Interviewer: The target is a cupin domain-containing protein from Pseudomonadota: MILVQQKDRIWTESGISGVQTCQTWTNKDGVGSYLAKFQAGASFPKHTHIGWEQIVVLEGVIRFNDVEMQAGDVLQVQGIDEHEAFAVENTLVFVTHHGGIELTE

The starting binder is an antibody Fv: VH: QVQLQQPGSELVRPGASVKLSCKASGYGTSLLSIHWVKQRPGQGLEWIGNIIRFIQVANYNEKFKRKATLTVDTSSNTAYMELSSLTSEDSAVYFCTVIMLGYWGQGTSVTVSS VL: DVVMTQTPLSLPVSLGDQASISCRSSQSLEYNGKSNAVHWYLQKPGQSPKLLIYKVSKRASGVPDRFSGSGSGTDFTLKISRVEAEDLGVYFCSQVLEYPVTFGGGTKLEIK

Modelled complex:
């Protein structure tokens, strides 16, 4: 059992302007989860995946390609389909995954 | 463009460890996933694992989970692979690669010799 | 694990010949009705692999149009319409759909 309470979150610079991450857990099979915090106007570059991820919007509004997501929305991403993100508002997402981001182009 | 720089060779003794480096430079390095691939003559290419810079998470081929440890130093943009408890089976060329973009280092030749 | 099986293992050719290399996966590489997760590499002696074809059919930058890729499901093919001396070496396919990433055993393209 692993608990990360809100008060204990540790935010790390992601290397992408306006985006910070908080790892919640991971294992040696490449499975894990993290929180990502986007400042309004932050962009996440076009990327793909090996494996899968599921993204839950906890707060704010963020656009994935042409689809706008708000708090409570869930997106499943699988395979090597590409996407990019743009935060319309200050946004907090929860991401669970196997594998991870692979840069394209 | 991404460029990957690896040292050319390492000579090591059985039972020791070696830490191989892969320095990434160029455009768009913040989202890199550095993959490591082993090549022995006659055995082709074997995927060891990858490390994702963005979240600093490593993913391993089951065959290499007890052999390899992948890390990244984000300040120097350098990925590392440590190979432990070396045997003659570990003598090979080890490549780092940004596999989706097809950028490969020149490879490090590891020779395990008593 | 997805096993990638290449045929032939050795492909002797004359310059100017057409060459064809097959890669078969042990399970379907289709996702959402698309088969995009196969790449092809050329490796020359003493060098690292170089990307030729990505996403089954897309040529990497600087790769001549005599190289083409096709396939879906479990069957993938690399074709060279007119072999030149610079094309000689070992060709590998790879799947990047799921972990672990796996490679075909290689096909050596060589002069008769």
């Amino acid at each position: 059992m692993i608990l990360v309470q809100q008060k204990d979150r540790i935010w790390t610079e992601s290397g992408i302007s306006g985006v910070q991450t908080c790892q919640t857990w991971t294992n040696k099979d490449g499975v894990g989860s993290y929180l990502a915090k986007f400042q309004a106007g932050a962009s996440f570059p076009k990327h793909t995946h090996i494996g899968w991820e599921q993204i839950v919007v906890l707060e704010g509004v963020i656009r994935f390609n042409d689809v706008e997501m708000q708090a409570g929305d869930v997106l499943q991403v699988q395979g090597i389909d590409e996407h990019e993100a743009f935060a319309v508002e200050n946004t907090l997402v929860f991401v669970t995954h196997h594998g991870g981001i692979e840069l394209t182009e | 463009q991404v460029q990957l720089q690896q040292p050319g060779s390492e000579l090591v003794r059985p039972g020791a460890s070696v830490k191989l480096s892969c320095k990434a430079s160029g455009y768009g390095t913040s989202l890199l996933s550095i993959h490591w691939v082993k090549q022995r003559p006659g055995q082709g290419l074997e995927w060891i694992g990858n490390i994702i810079r963005f979240i600093q998470v490593a993913n391993y081929n089951e065959k290499f989970k007890r052999k390899a440890t992948l890390t990244v130093d984000t300040s120097s943009n350098t990925a590392y692979m440590e190979l432990s408890s070396l045997t003659s089976e570990d003598s090979a060329v080890y490549f780092c690669t940004v596999i989706m973009l097809g950028y490969w280092g020149q490879g490090t030749s590891v020779t395990v010799s008593s | 694990d997805v096993v990638m099986t290449q045929t032939p293992l050795s492909l002797p050719v004359s310059l100017g010949d057409q060459a064809s290399i097959s890669c078969r996966s042990s399970q379907s590489l289709e996702y959402n009705g698309k088969s995009n997760a196969v790449h092809w590499y050329l490796q020359k002696p003493g060098q690292s692999p170089k990307l030729l074809i990505y996403k089954v059919s897309k040529r990497a930058s600087g790769v001549p149009d005599r190289f083409s890729g096709s396939g879906s499901g479990t069957d993938f093919t690399l074709k060279i319409s007119r072999v030149e001396a610079e094309d000689l070496g070992v060709y590998f396919c790879s799947q990047v759909l799921e972990y672990p990433v796996t490679f075909g055993g290689g096909t050596k393209l060589e002069i008769k």

Where do they meet?

Designer: At target strands carrying T21, Y34 and F44, and loops around I16, I50, I80 and E102. Binder residues are marked HC or LC for heavy or light chain, each numbered sequentially; unmarked residues are the target's. All structures and outcomes here are predictions, with no binding measurements behind them.

Interviewer: The first variant has HC L31->Y in CDR-H1 and HC A58->T in CDR-H2. What happens?

Designer: The leucine rests against I16, F44, P45 and L103; the alanine grazes N27 and G30. Predicted binding is essentially unchanged, so the start remains the working design. Tyrosine trades F44 for G15, and threonine makes a backbone hydrogen bond with G30, without evident net benefit.

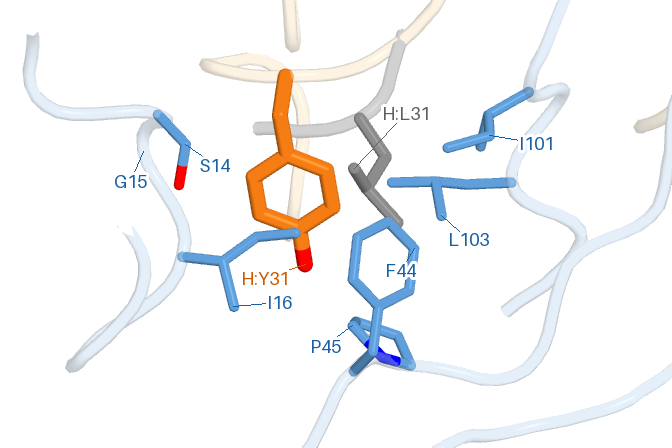
HC L31->Y near I16, F44, P45 and L103, with the old side chain gray, the new orange and target residues blue. Only one of the repeated predictions is pictured each time, with dashes for its possible hydrogen bonds; the discussion ignores those that don't recur across predictions.

Interviewer: What about HC L31->F with LC Y99->L?

Designer: That CDR-L3 tyrosine touches I50, H98 and G99. Predicted affinity stays about level, and neither replacement is kept. Leucine preserves those contacts, while phenylalanine adds H47 and I101. Both positions seem to accept another sizeable hydrophobic residue.

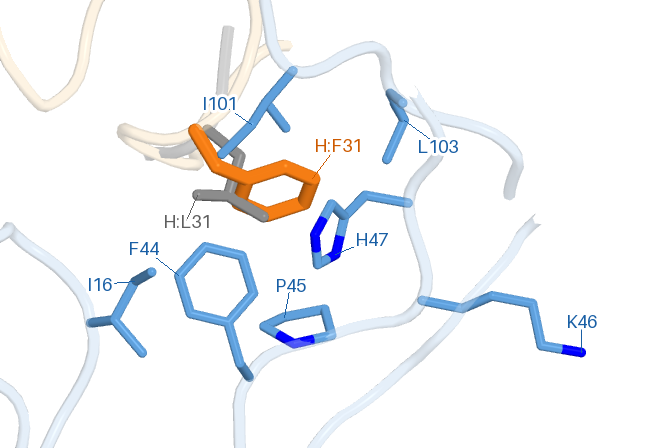
HC L31->F among I16, F44, H47 and L103.

Interviewer: And HC L31->Q with LC Y99->S, at those same patches?

Designer: Predicted binding is reduced. Glutamine hydrogen-bonds to the G15 backbone but loses F44 and P45, and serine scarcely reaches I50. Lost nonpolar contact at either position could be responsible.

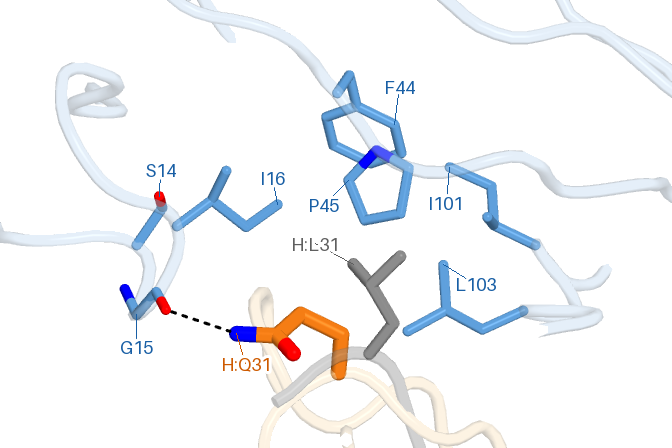
HC L31->Q beside G15, I16 and L103.

Interviewer: Suppose that leucine and tyrosine change through HC L31->Y and LC Y99->R?

Designer: The variant underperforms in silico. Arginine keeps I50 but loses H98 and G99. Since the HC tyrosine is tolerated in the first variant, arginine is the likelier cause.

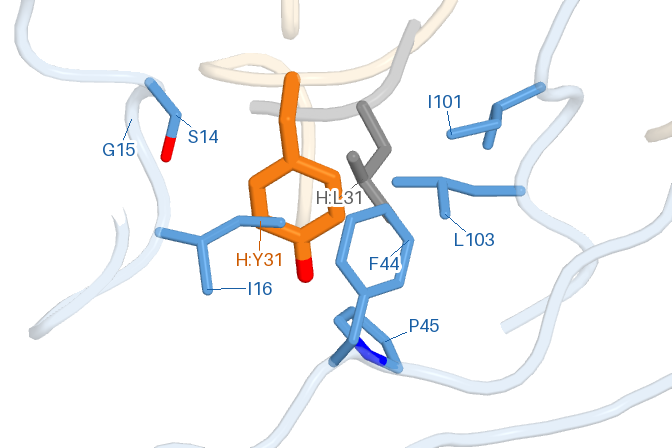
HC L31->Y beside I16, P45 and L103.

Interviewer: How about HC H35->F and LC V96->M?

Designer: The CDR-H1 histidine hydrogen-bonds to E102, and the CDR-L3 valine meets I50. The pair is computed to be roughly neutral and isn't retained. Both new residues contact I50, and phenylalanine also lies against E102, so added packing may offset the lost bond.

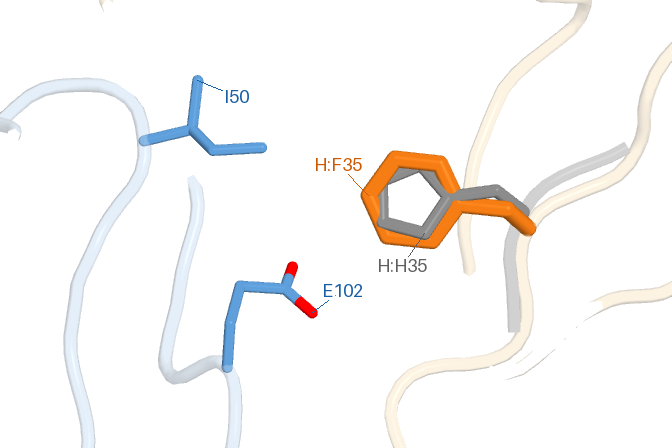
HC H35->F with I50 and E102.

Interviewer: What do HC M100->Y and LC Y99->R do?

Designer: The CDR-H3 methionine sits against T48, I50 and E102, sharing I50 with the LC tyrosine. Predicted affinity is far lower. No reliable pose emerges, so contacts cannot explain why.

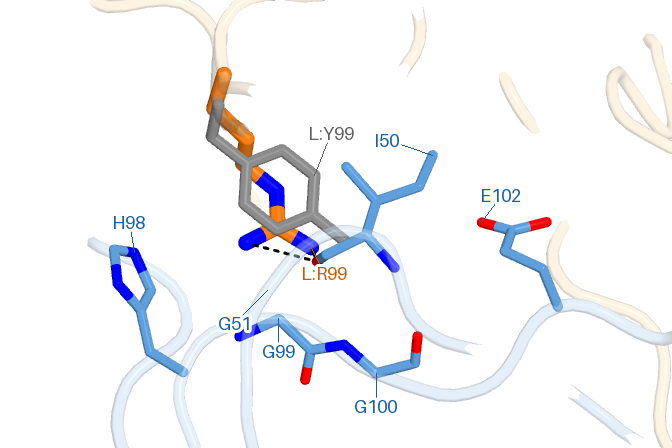
LC Y99->R near I50, H98 and G99.

Interviewer: And HC R53->Q with LC L97->F?

Designer: Both are peripheral: the CDR-H2 arginine brushes S14 and G15, the CDR-L3 leucine I50, G51 and G79. Predicted binding is improved, and this becomes the working design. Glutamine has no persistent contact and phenylalanine only skims I50, G79 and I80. Elsewhere HC I55 gains H97 and HC L31 loses F44. These small shifts don't clearly explain the gain.

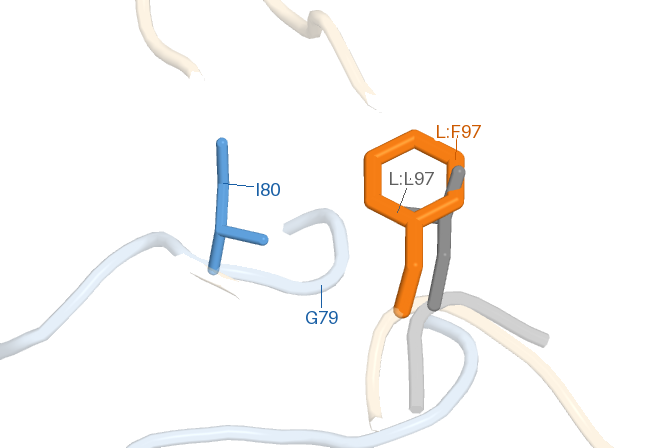
LC L97->F next to G79 and I80.

Interviewer: From there, what about HC H35->R and HC I52->L?

Designer: The histidine bonds to E102, and the CDR-H2 isoleucine covers G99 and G100. This is predicted to destabilize the complex greatly. Arginine forms a salt bridge with E102 and leucine retains G100, but HC F54 loses T21 and neighboring contacts rearrange. Either replacement may fit poorly enough to outweigh the charge pairing.

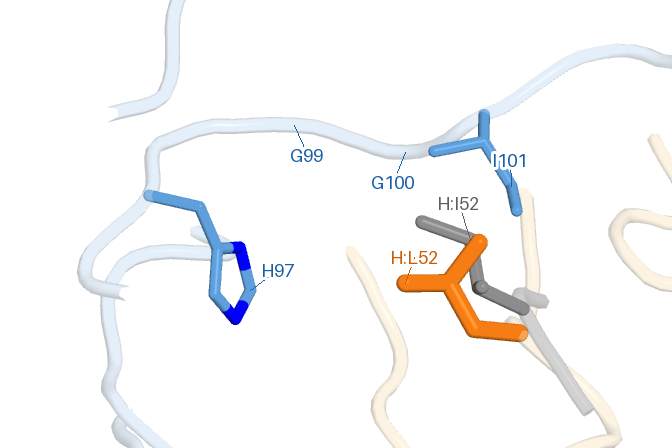
HC I52->L near H97, G99 and G100.

Interviewer: What about HC G28->Y and HC I52->A?

Designer: The CDR-H1 glycine has no lasting contact, while the isoleucine again lies over G99 and G100. Predicted affinity is much higher, so both replacements join the working design. Tyrosine reaches P45 and L103, and alanine keeps G100. Nearby, HC I55 gains T21, HC V57 gains G99, and HC N59 hydrogen-bonds to H98. Plausibly the ring covers exposed nonpolar surface while alanine lets CDR-H2 settle closer, though their contributions can't be separated.

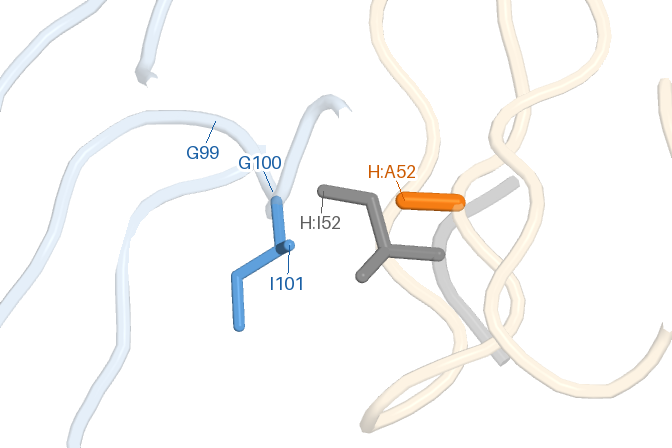
HC I52->A beside G99, G100 and I101.

Interviewer: How do HC S33->V and HC L101->Y fare?

Designer: The CDR-H1 serine hydrogen-bonds to E102; the CDR-H3 leucine touches L103 and T104. The pair is computed to be strongly unfavorable. Tyrosine adds a bond to the E105 backbone, but valine has no hydroxyl for E102, which also loses its bond from HC N50. Leaving that carboxylate short of partners is probably costly.

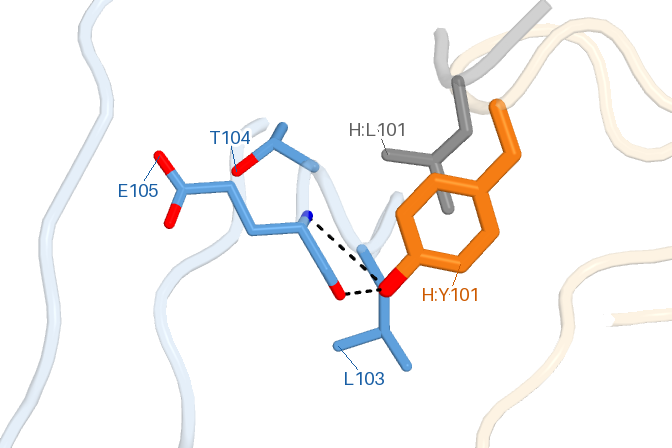
HC L101->Y alongside L103, T104 and E105.

Interviewer: And HC S33->Y with HC F54->P?

Designer: The serine bonds to E102, while the CDR-H2 phenylalanine nestles among S14, T21, Y34, F44 and I101. Predicted binding is sharply reduced. Proline retains only Y34, and tyrosine touches I101, E102 and L103 without the hydrogen bond. The vacated pocket, the missing bond or proline's backbone constraint could each contribute.

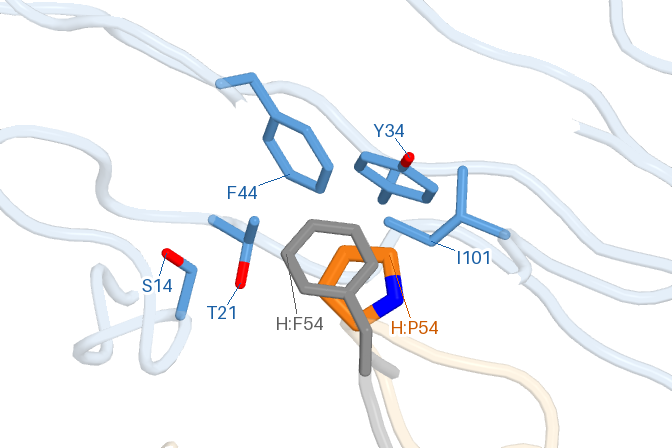
HC F54->P amid T21, Y34, F44 and I101.

Interviewer: What if HC S33->V comes with LC Y31->T?

Designer: That changes the same E102 partner and a CDR-L1 tyrosine lying against Q78, I80 and D81. The variant underperforms badly in silico. Threonine makes no stable contact, and valine again meets E102 without bonding. Every replacement of HC S33 accompanies a large loss, suggesting its small hydroxyl side chain matters, though none isolates it.

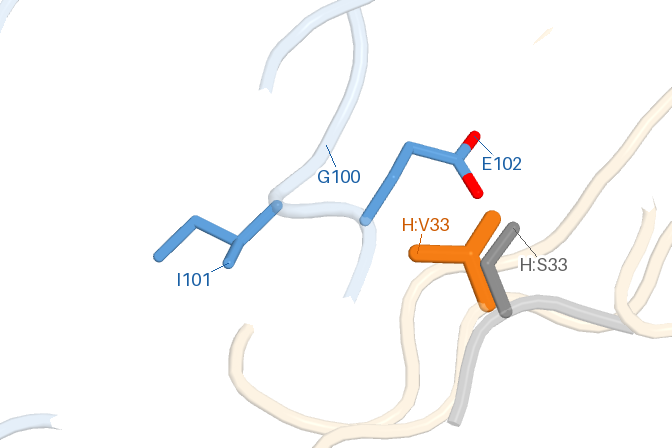
HC S33->V near G100, I101 and E102.

Interviewer: What follows from HC L31->T and LC Y99->E?

Designer: In the working design, the leucine touches I16 and L103, and the tyrosine spans I50, G51, H98 and G99. Predicted affinity is much lower. Threonine keeps only I16, glutamate only I50, and HC S33 shifts its bond from E102 to the I101 backbone. Lost packing probably hurts, as might another negative charge near E102.

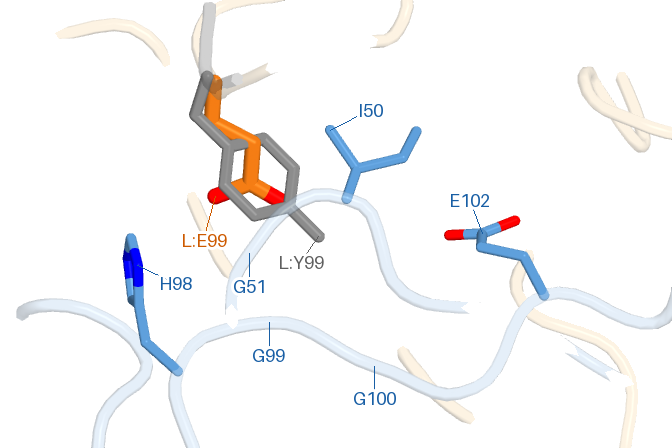
LC Y99->E near I50, H98 and E102.

Interviewer: How about HC F54->Y and LC S35->R?

Designer: The phenylalanine occupies the pocket by Y34 and F44, and the CDR-L1 serine grazes I80. This is computed to be unfavorable. Tyrosine holds T21 and Y34 but loses S14, F44 and I101, while arginine finds no steady partner. The pocket may not accommodate an added hydroxyl.

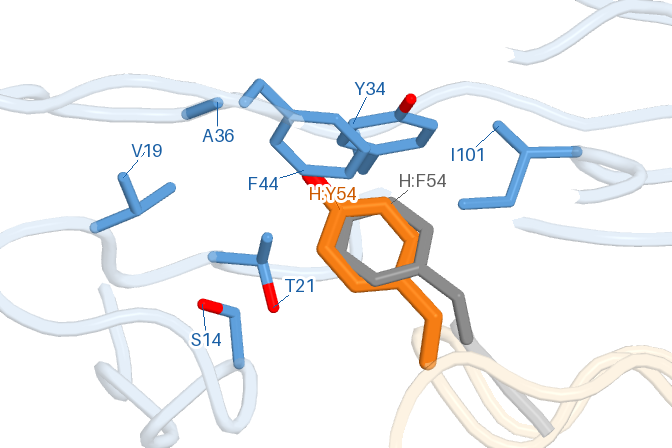
HC F54->Y among T21, Y34, F44 and I101.

Interviewer: And HC I55->V with LC Y99->S?

Designer: The CDR-H2 isoleucine contacts T21, Q23 and Y34; the tyrosine bridges from I50 to H98 and G99. Predicted binding is greatly reduced. Valine keeps Y34 and makes a backbone hydrogen bond to Q23 but loses T21, and serine only brushes I50 and H98. Both smaller residues probably leave gaps.

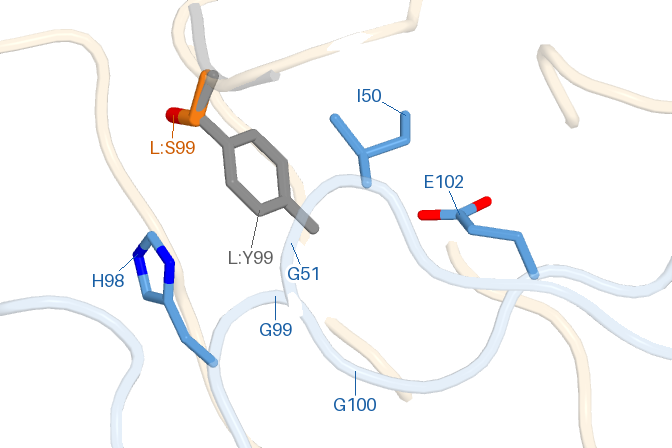
LC Y99->S beside I50, H98 and G99.

Interviewer: Which design comes out best overall?

Designer: The one carrying HC G28->Y, HC I52->A, HC R53->Q and LC L97->F, which far outperforms the start in silico: VH: QVQLQQPGSELVRPGASVKLSCKASGYYTSLLSIHWVKQRPGQGLEWIGNIAQFIQVANYNEKFKRKATLTVDTSSNTAYMELSSLTSEDSAVYFCTVIMLGYWGQGTSVTVSS VL: DVVMTQTPLSLPVSLGDQASISCRSSQSLEYNGKSNAVHWYLQKPGQSPKLLIYKVSKRASGVPDRFSGSGSGTDFTLKISRVEAEDLGVYFCSQVFEYPVTFGGGTKLEIK

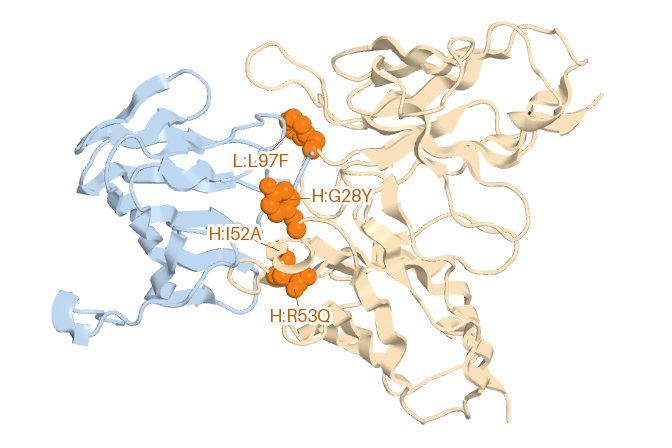
The final complex, with the target pale blue, the binder pale orange and side chains that differ from the start as orange spheres.

Interviewer: So what does this target want from a binder?

Designer: The predictions favor hydrophobic packing around a well-partnered E102. That means phenylalanine at HC 54 and isoleucine at HC 55 against T21 and Y34, and bulky, largely nonpolar residues at HC 31 by I16 and LC 99 by I50. HC M100 also covers I50, and LC Y31 the I80 loop. E102 takes hydrogen bonds from HC S33, HC H35 and HC N50, with the serine looking less replaceable than the histidine.

They also favor tyrosine at HC 28, reaching P45 and L103, together with a small residue at HC 52 facing G100, and, for less clear reasons, HC Q53 with LC F97. With the caution that replacements come in pairs, they argue against small polar or charged residues at LC 99, arginine at HC 35, and giving up HC S33 or HC F54.